User: The target is profilin from Chelicerata: MSWQAYVDNQICSQVSCKIAVIAGLQDGTVWAKYEADEHSKITPEELKAIADTMKNNPGAFQETGIRFGGEKFFCLHAENNLLRGRKGSSALCIVATNTCLLAAATTDGFPPGQLNTVIEKLGDYLRSSNY
The starting antibody Fv, numbered sequentially along each chain, is: VH: QVQLVQSGAEVKKPGSSVKVSCKASGYTFSYYEIHWVRQAPGQGLEWMGEILPLFDNIDYNQRFKGRVTITADESTSTAYMELSSLRSEDTAVYYCARVPRPGTGALDIWGQGTLVTVSS VL: DIVMTQTPLSLSVTPGQPASISCRSSQSLPKYPAYITRHWYLQKPGQSPQLLIYELSNRFSGVPDRFSGSGSGTDFTLKISRVEAEDVGVYYCMQFLDNLLTFGQGTKLEIK

Backbone model:
């Protein structure tokens, strides 16, 4: 599977996404993405900032919130390898492996548990494959 | 040892279908992508599609216009490729091959190939 | 669509001499490291293809160190420092991008 196939067929086929992305953990370089519209934009700078905070001080998200796709999500859970957030009825799940970052934000009203299952299972698979 | 063993050669009429099997052994079948590649006589290699059995995640080369169906049976560690509406230009050796590392497309282990002859 | 242009298509080499095979992708490269999607295969007469070089420059298990891969931009190259009789066959470059595996046309290597 190409990285775009993981975004399209593994994430976006099961989750109604505003944004879905797979990126390099060290620099936020986007390997593949989906953006629903021009207002749903993810940048390498945002992704790198997220990855650095997850590594160094994940608790900081509880004070600052999570800036993703130009929006600010409330932090519901923060660990070195797992971040969950909410903005209204939109959910956010971010997983860090050893080499990459997997993230998606839902359209309004999509069940957060389904988002978390899809992203976290893909993260587990990539870790098992030396990512 | 890691192996992919394919079903035997087949002779088919135009308009019929063929289903080629690819049985895996020596590794955890569901964790590795299986790809299908064909080679017409004297020609190069043409990718047909792939499956990741763990998630039943399937992708096809659009050139086959929906004529190819790829499946996997985890209980038997076997992948299948079915090609329908056969034409004489579908005469080829059909290979299955494994990709062990996600995102790379590196085909590290190949089946022995299955000759499919479509004659009118 | 994506075209992989492989040159030369045929190569006749005296044993012990070097050989070089080039591959060019018609597609612009993405920002992520696309080298991990570039591979070389050898198909010996009457056999299935076998992986030779993966992820641009890594030799697969059992491949002699006289084989090497390199590249930059849209171009990548396979080199054989000293061709031997067992190297006869057809060499294919391949790139895996945008949900598509694309092979080059092949280079038939023969011994002079």
């Amino acid at each position: 599977m190409s990285w775009q196939a993981y975004v399209d067929n593994q994430i976006c086929s099961q989750v109604s996404c505003k944004i879905a992305v797979i990126a390099g953990l060290q620099d936020g370089t986007v390997w593949a993405k989906y953006e629903a519209d021009e207002h749903s934009k993810i940048t390498p700078e945002e992704l790198k900032a997220i990855a650095d905070t997850m590594k160094n001080n994940p608790g900081a998200f509880q004070e600052t919130g999570i800036r993703f796709g130009g929006e600010k999500f409330f932090c519901l859970h923060a660990e070195n390898n797992l971040l969950r957030g909410r903005k209204g009825s939109s959910a956010l799940c971010i997983v860090a492996t050893n080499t990459c970052l997997l993230a998606a934000a839902t359209t309004d009203g999509f069940p957060p548990g389904q988002l978390n299952t899809v992203i976290e299972k893909l993260g587990d698979y990539l870790r098992s494959s030396n990512y | 040892q890691v192996q992919l063993v394919q079903s035997g050669a087949e002779v088919k009429k135009p308009g019929s279908s063929v289903k080629v099997s690819c049985k895996a052994s020596g590794y955890t079948f569901s964790y590795y992508e299986i790809h299908w590649v064909r080679q017409a006589p004297g020609q190069g290699l043409e990718w047909m599609g792939e499956i990741l059995p763990l998630f039943d995640n399937i992708d096809y080369n659009q050139r086959f216009k929906g004529r190819v169906t790829i499946t996997a049976d985890e209980s038997t560690s076997t992948a299948y490729m079915e090609l329908s509406s056969l034409r004489s230009e579908d005469t080829a050796v059909y290979y299955c091959a494994r990709v062990p590392r996600p995102g790379t497309g590196a085909l590290d282990i190949w089946g022995q190939g299955t000759l499919v002859t479509v004659s009118s | 669509d994506i075209v992989m242009t492989q040159t030369p298509l045929s190569l006749s080499v005296t044993p012990g001499q070097p050989a070089s095979i080039s591959c060019r992708s018609s597609q612009s490269l993405p920002k992520y490291p696309a080298y991990i999607t570039r591979h070389w295969y050898l198909q010996k007469p009457g056999q299935s293809p076998q992986l030779l070089i993966y992820e641009l420059s890594n030799r697969f298990s059992g491949v002699p160190d006289r084989f090497s891969g390199s590249g930059s931009g849209t171009d990548f190259t396979l080199k054989i420092s000293r061709v031997e009789a067992e190297d006869v066959g057809v060499y294919y470059c391949m790139q895996f991008l945008d949900n598509l595996l694309t092979f080059g046309q092949g280079t038939k290597l023969e011994i002079k």

Reply: All structures and binding effects described here are computed predictions, not laboratory measurements.

User: What does light-chain N99Q do?

Reply: Asn99, in CDR-L3, hydrogen bonds to target Ser2 through both backbone and side chain. The variant comes out ahead in the prediction and becomes the best design so far. Gln99 gives up those bonds and rests against target Ala5, so its extra length may suit the reach to that helix.

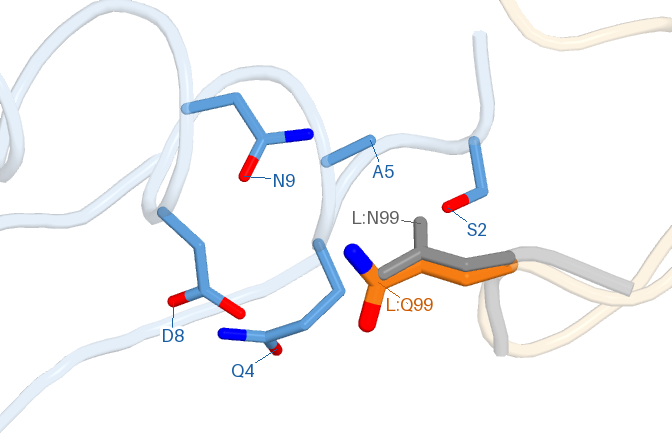
Light-chain N99Q is shown near target Ser2 and Ala5, with the old side chain gray, the new one orange and target residues blue. In every panel, a dashed line is a polar contact in that particular model; the description keeps to bonds found in a majority of the models.

User: What about heavy-chain E50W?

Reply: Glu50, in CDR-H2, lies against target Met1 and hydrogen bonds to its backbone. The prediction puts this variant behind, so Glu50 stays. Trp50 meets target Ala5 and Tyr6 instead, and although contacts form elsewhere, heavy-chain Glu33 and Asn57 both lose Met1. The bulky ring probably disrupts a polar site that holds the target's N-terminus.

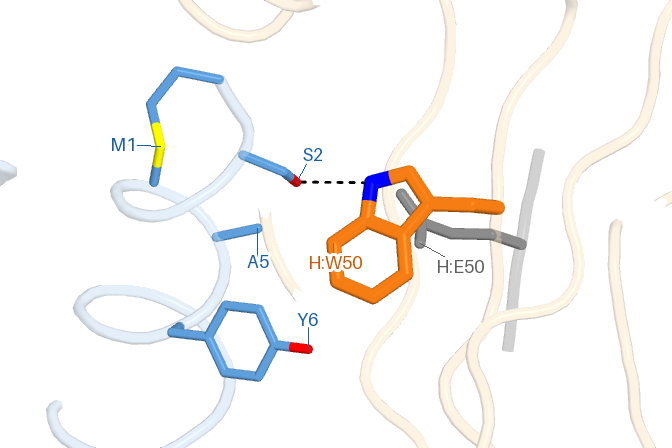
Heavy-chain E50W is shown with target Met1, Ala5 and Tyr6.

User: And heavy-chain N57V/P102L?

Reply: Asn57, in CDR-H2, touches target Met1 and Asn9 and hydrogen bonds to Asn9 and Gln10. Pro102, in CDR-H3, nestles among target Tyr6, Tyr125, Leu126, Ser129 and Tyr131, its backbone bonding to Tyr131. The pair falls far behind and is dropped. No reliable binding arrangement is predicted. Leucine may fit poorly where the compact, rigid proline sits, but neither edit can be blamed alone.

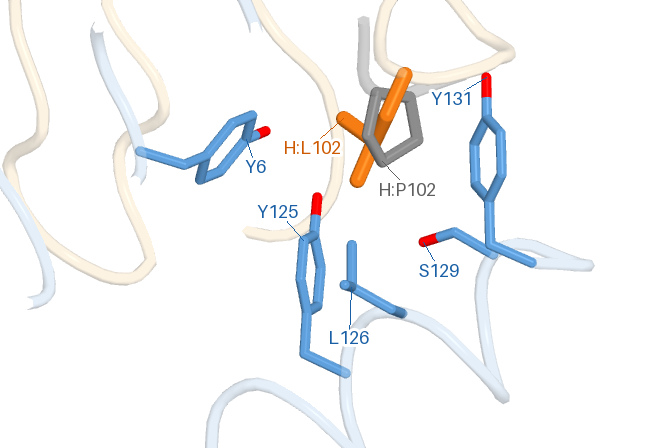
Heavy-chain P102L is shown among target Tyr6, Tyr125 and Tyr131.

User: How does light-chain Y35Q fare?

Reply: Tyr35, in CDR-L1, has no consistent contact with the target in this design. The variant comes out about level and is not kept. Gln35 makes no lasting contact either, which likely explains the tie.

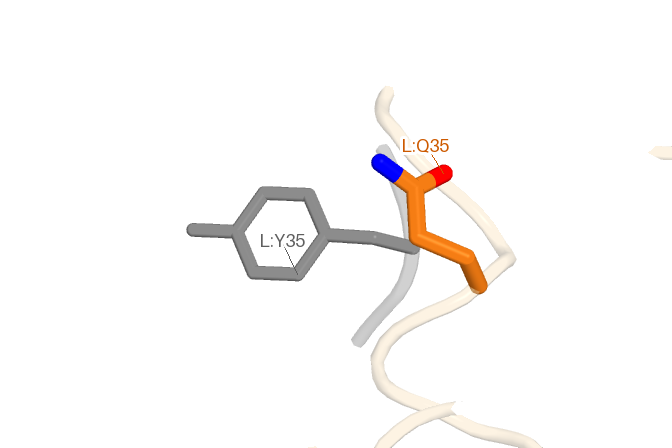
Light-chain Y35Q is shown with no target residue near enough to draw.

User: What happens with heavy-chain N57T?

Reply: Asn57 contacts target Met1, Asn9 and Gln10. The prediction is roughly even, so Asn57 remains. Thr57 still touches Met1 and Asn9 and bonds to Gln10, though the Asn9 bond goes and light-chain Tyr32 loses target Trp3. One small polar residue seems able to replace another here.

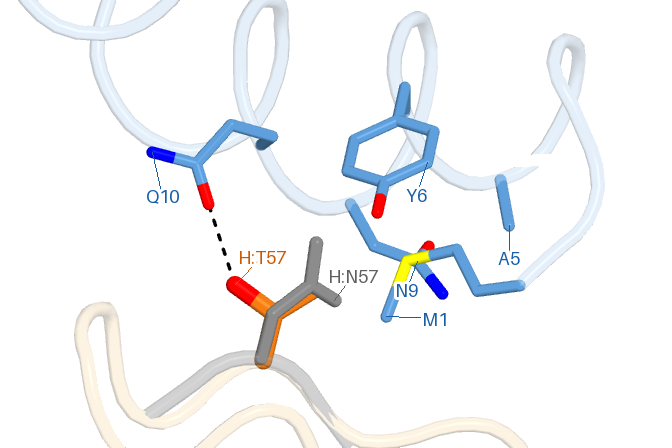
Heavy-chain N57T is shown beside target Met1, Asn9 and Gln10.

User: And heavy-chain L52Y?

Reply: Leu52, in CDR-H2, sits against target Tyr6 and Tyr125. This variant lands far behind the best design so far. Tyr52 touches target Met1 and hydrogen bonds to Tyr125, while its neighbors rearrange: heavy-chain Tyr31 and Glu33 lose their bonds to target Tyr125 and Tyr6, respectively. The larger ring plausibly crowds a space that suits leucine.

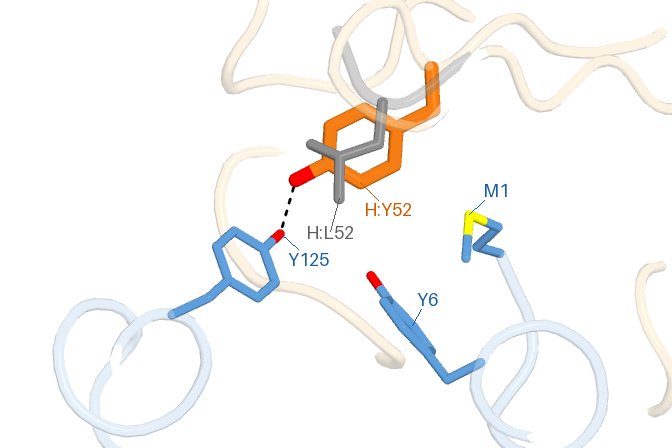
Heavy-chain L52Y is shown with target Met1, Tyr6 and Tyr125.

User: What does heavy-chain F55S change?

Reply: Phe55, in CDR-H2, leans on target Gln10, Lys121 and Tyr125, spanning two helices. Serine comes out far behind in the prediction. It hydrogen bonds to Gln10 but loses the other two residues. Neither that bond nor a new one from light-chain Gln99 to target Ser2 appears to replace the ring's broad nonpolar surface.

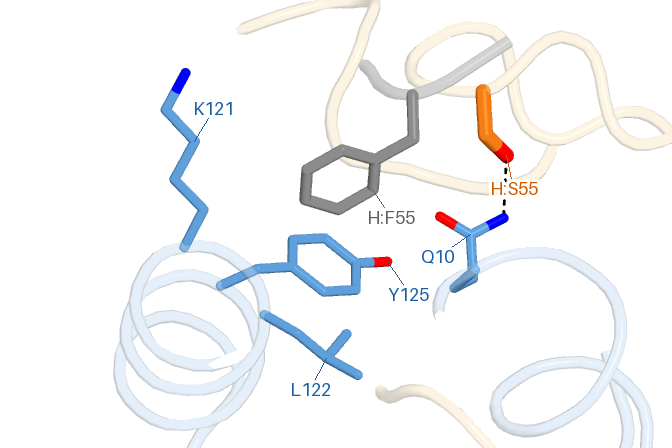
Heavy-chain F55S is shown near target Gln10, Lys121 and Tyr125.

User: How about light-chain Q99D?

Reply: Gln99 rests on target Ala5. The variant falls behind, and glutamine is retained. Asp99 touches target Ser2 and hydrogen bonds to its backbone and side chain, but leaves Ala5. As with the similarly short asparagine, bonding to Ser2 seems worth less in this setting than glutamine's reach, and the charge may add a cost.

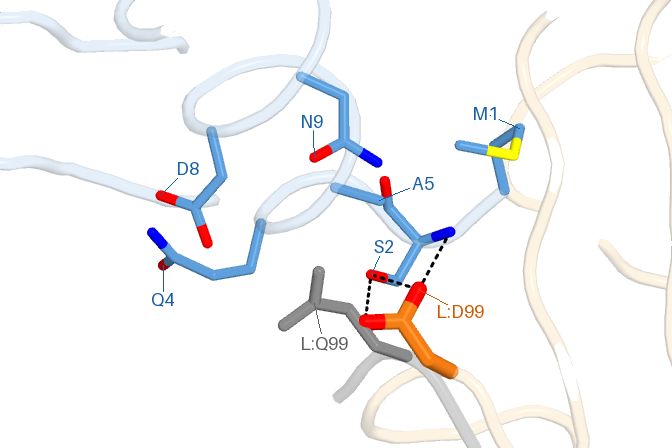
Light-chain Q99D is shown with target Ser2 and Ala5.

User: What about heavy-chain R101F with light-chain Q99Y?

Reply: Arg101, in CDR-H3, lies along target Tyr131, and Gln99 touches target Ala5. Together the edits come out far behind, and neither is kept. Phe101 has no stable target contact, while Tyr99 touches target Ala5 and Asp8 and bonds to Asp8. Heavy-chain Pro102 and Glu33 lose their bonds to target Tyr131 and Tyr6, respectively. A disturbed hold on the target's C-terminus could be responsible, but the two effects cannot be separated.

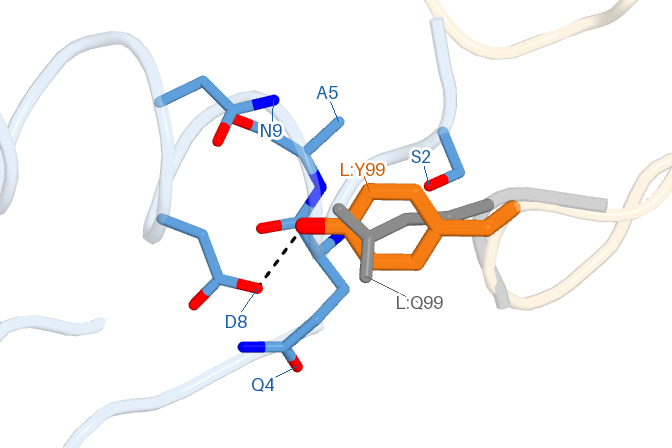
Light-chain Q99Y is shown near target Ala5 and Asp8.

User: And light-chain F96V?

Reply: Phe96, in CDR-L3, covers target Met1 and Ser2. The prediction places the variant about level, so Phe96 stays. Val96 reaches only Ser2, suggesting that this particular contact with Met1 is dispensable.

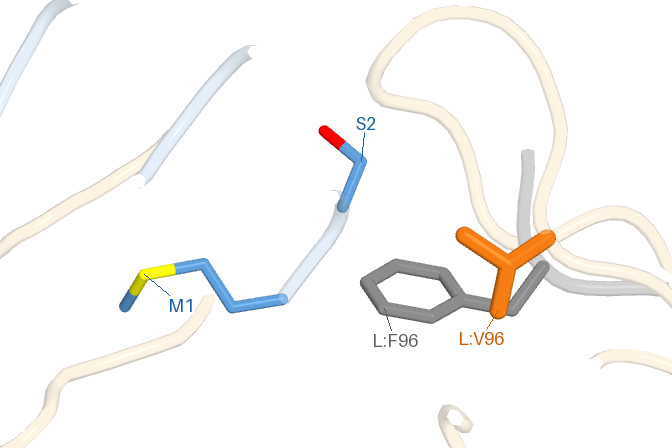
Light-chain F96V is shown beside target Met1 and Ser2.

User: What comes of light-chain I36K?

Reply: Ile36, in CDR-L1, only grazes target Trp3 and Tyr131. The variant is neither clearly ahead nor behind, and is not carried forward. Lys36 finds no regular partner, while heavy-chain Arg101 gains a bond to target Tyr131 and heavy-chain Asn57 loses its packing against target Asn9. The position looks peripheral enough to tolerate a charge.

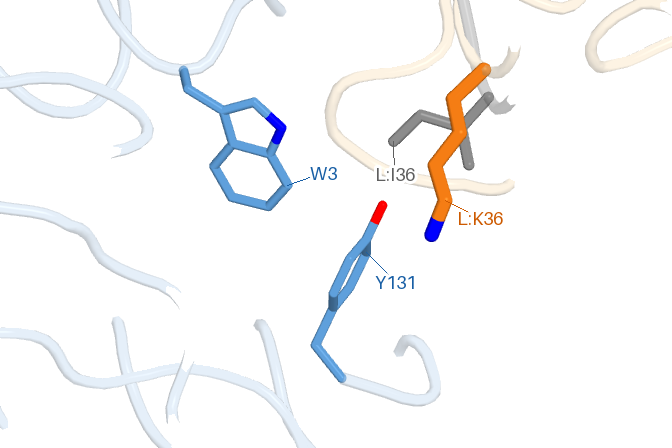
Light-chain I36K is shown with target Trp3 and Tyr131.

User: How does heavy-chain F55H do?

Reply: Phe55 bridges target Gln10, Lys121 and Tyr125. Histidine ends up far behind, leaving phenylalanine in place. His55 touches only Gln10. Since serine loses the same two partners, the position probably needs a large hydrophobic group against the target's C-terminal helix, and a smaller, more polar ring falls short.

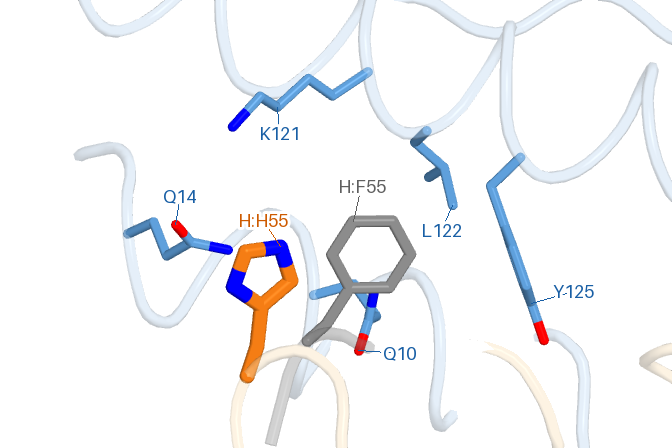
Heavy-chain F55H is shown near target Gln10, Lys121 and Tyr125.

User: What about heavy-chain N57Y?

Reply: Asn57 touches target Met1 and Asn9, with hydrogen bonds to Asn9 and Gln10. The variant comes out ahead and is now the best design so far. Tyr57 trades those bonds for packing across target Met1, Ala5 and Asn9, and light-chain Gln99 gains a bond to target Ser2. Some heavy-chain contacts go: the Glu33 bond to target Tyr6, Glu50 packing on target Met1, and Leu52 packing on target Tyr125. The ring's wider coverage of the N-terminal helix, which threonine cannot offer, may outweigh these losses.

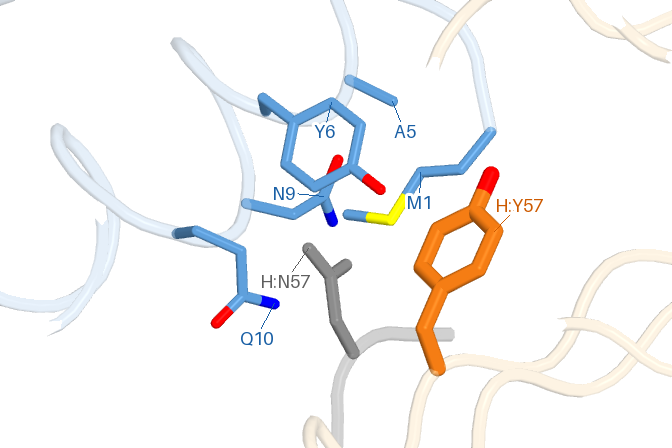
Heavy-chain N57Y is shown with target Met1, Ala5 and Asn9.

User: And light-chain Y32L/Q99N?

Reply: At this point Tyr32, in CDR-L1, lies against target Thr29 and Trp31, and Gln99 bonds to target Ser2. The prediction puts the pair ahead, making it the best design so far. Leu32 keeps both contacts, and Asn99 touches Ser2 and bonds to its backbone and side chain. Light-chain Ala34 gains packing and a backbone bond with target Trp3, and heavy-chain Arg101 bonds to target Tyr131. The smaller leucine may let CDR-L1 settle closer, but neither edit is tested alone in this background, so the credit belongs to the pair.

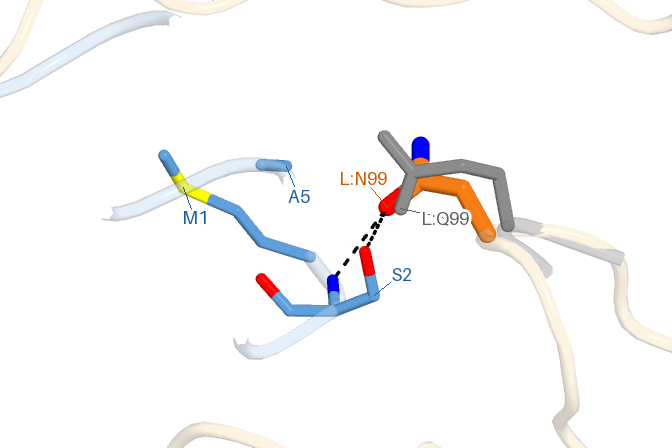
Light-chain Q99N is shown beside target Met1, Ser2 and Ala5.

User: What does light-chain N99Y do?

Reply: Asn99 holds target Ser2 through packing and hydrogen bonds. Tyrosine comes out behind, so Asn99 stays. Tyr99 bonds to Ser2 through its own backbone, spreads over target Gln4, Ala5 and Asp8, and bonds to Asp8 and Asn9. Other contacts form too, but heavy-chain Tyr31 and light-chain Ala34 lose their backbone bonds to target Tyr125 and Trp3, respectively. Accommodating the ring may shift the antibody at the expense of those bonds.

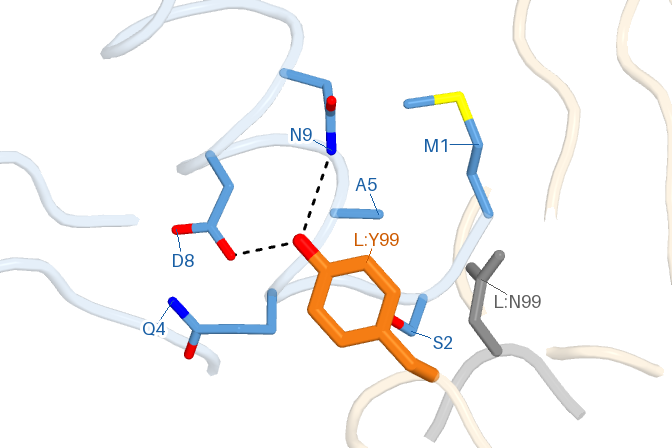
Light-chain N99Y is shown with target Ser2, Ala5, Asp8 and Asn9.

User: Which design is best overall?

Reply: It is the one carrying heavy-chain N57Y and light-chain Y32L, with light-chain position 99 back at its starting asparagine. It comes out far ahead of the start in the prediction, with a confidently modelled interface.

Its sequence is: VH: QVQLVQSGAEVKKPGSSVKVSCKASGYTFSYYEIHWVRQAPGQGLEWMGEILPLFDYIDYNQRFKGRVTITADESTSTAYMELSSLRSEDTAVYYCARVPRPGTGALDIWGQGTLVTVSS VL: DIVMTQTPLSLSVTPGQPASISCRSSQSLPKLPAYITRHWYLQKPGQSPQLLIYELSNRFSGVPDRFSGSGSGTDFTLKISRVEAEDVGVYYCMQFLDNLLTFGQGTKLEIK

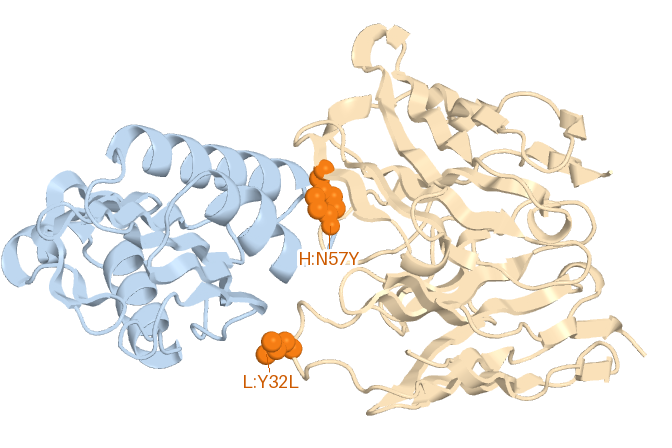
The whole complex is shown with the target pale blue, the antibody pale orange and the side chains that differ from the start as orange spheres.

User: What does this target want from a binder?

Reply: The predictions favor holding both of the target's ends and their adjoining helices. At the N-terminus, acidic heavy-chain Glu33 and Glu50 bond to the backbone of target Met1, and aromatic heavy-chain Tyr57 covers target Met1, Ala5 and Asn9. Light-chain position 99 does best with a neutral amide near target Ser2 and Ala5.

Toward the C-terminus, the favored design keeps the hydrophobic ring of heavy-chain Phe55 on target Tyr125, which heavy-chain Tyr31 and Leu54 also contact. Compact heavy-chain Pro102 sits among the target's tyrosines, with neighboring Arg101 on target Tyr131, although neither is edited alone. In CDR-L1, Leu32, Ala34 and Tyr35 together cover target Trp3, Thr29 and Trp31, so the earlier tolerance at position 35 may no longer apply.

The predictions disfavor bulky rings at heavy-chain 50 and 52, smaller polar residues at heavy-chain 55, and aspartate or tyrosine at light-chain 99. Extra contacts alone do not ensure better predicted binding, so each edit needs weighing against what it displaces elsewhere.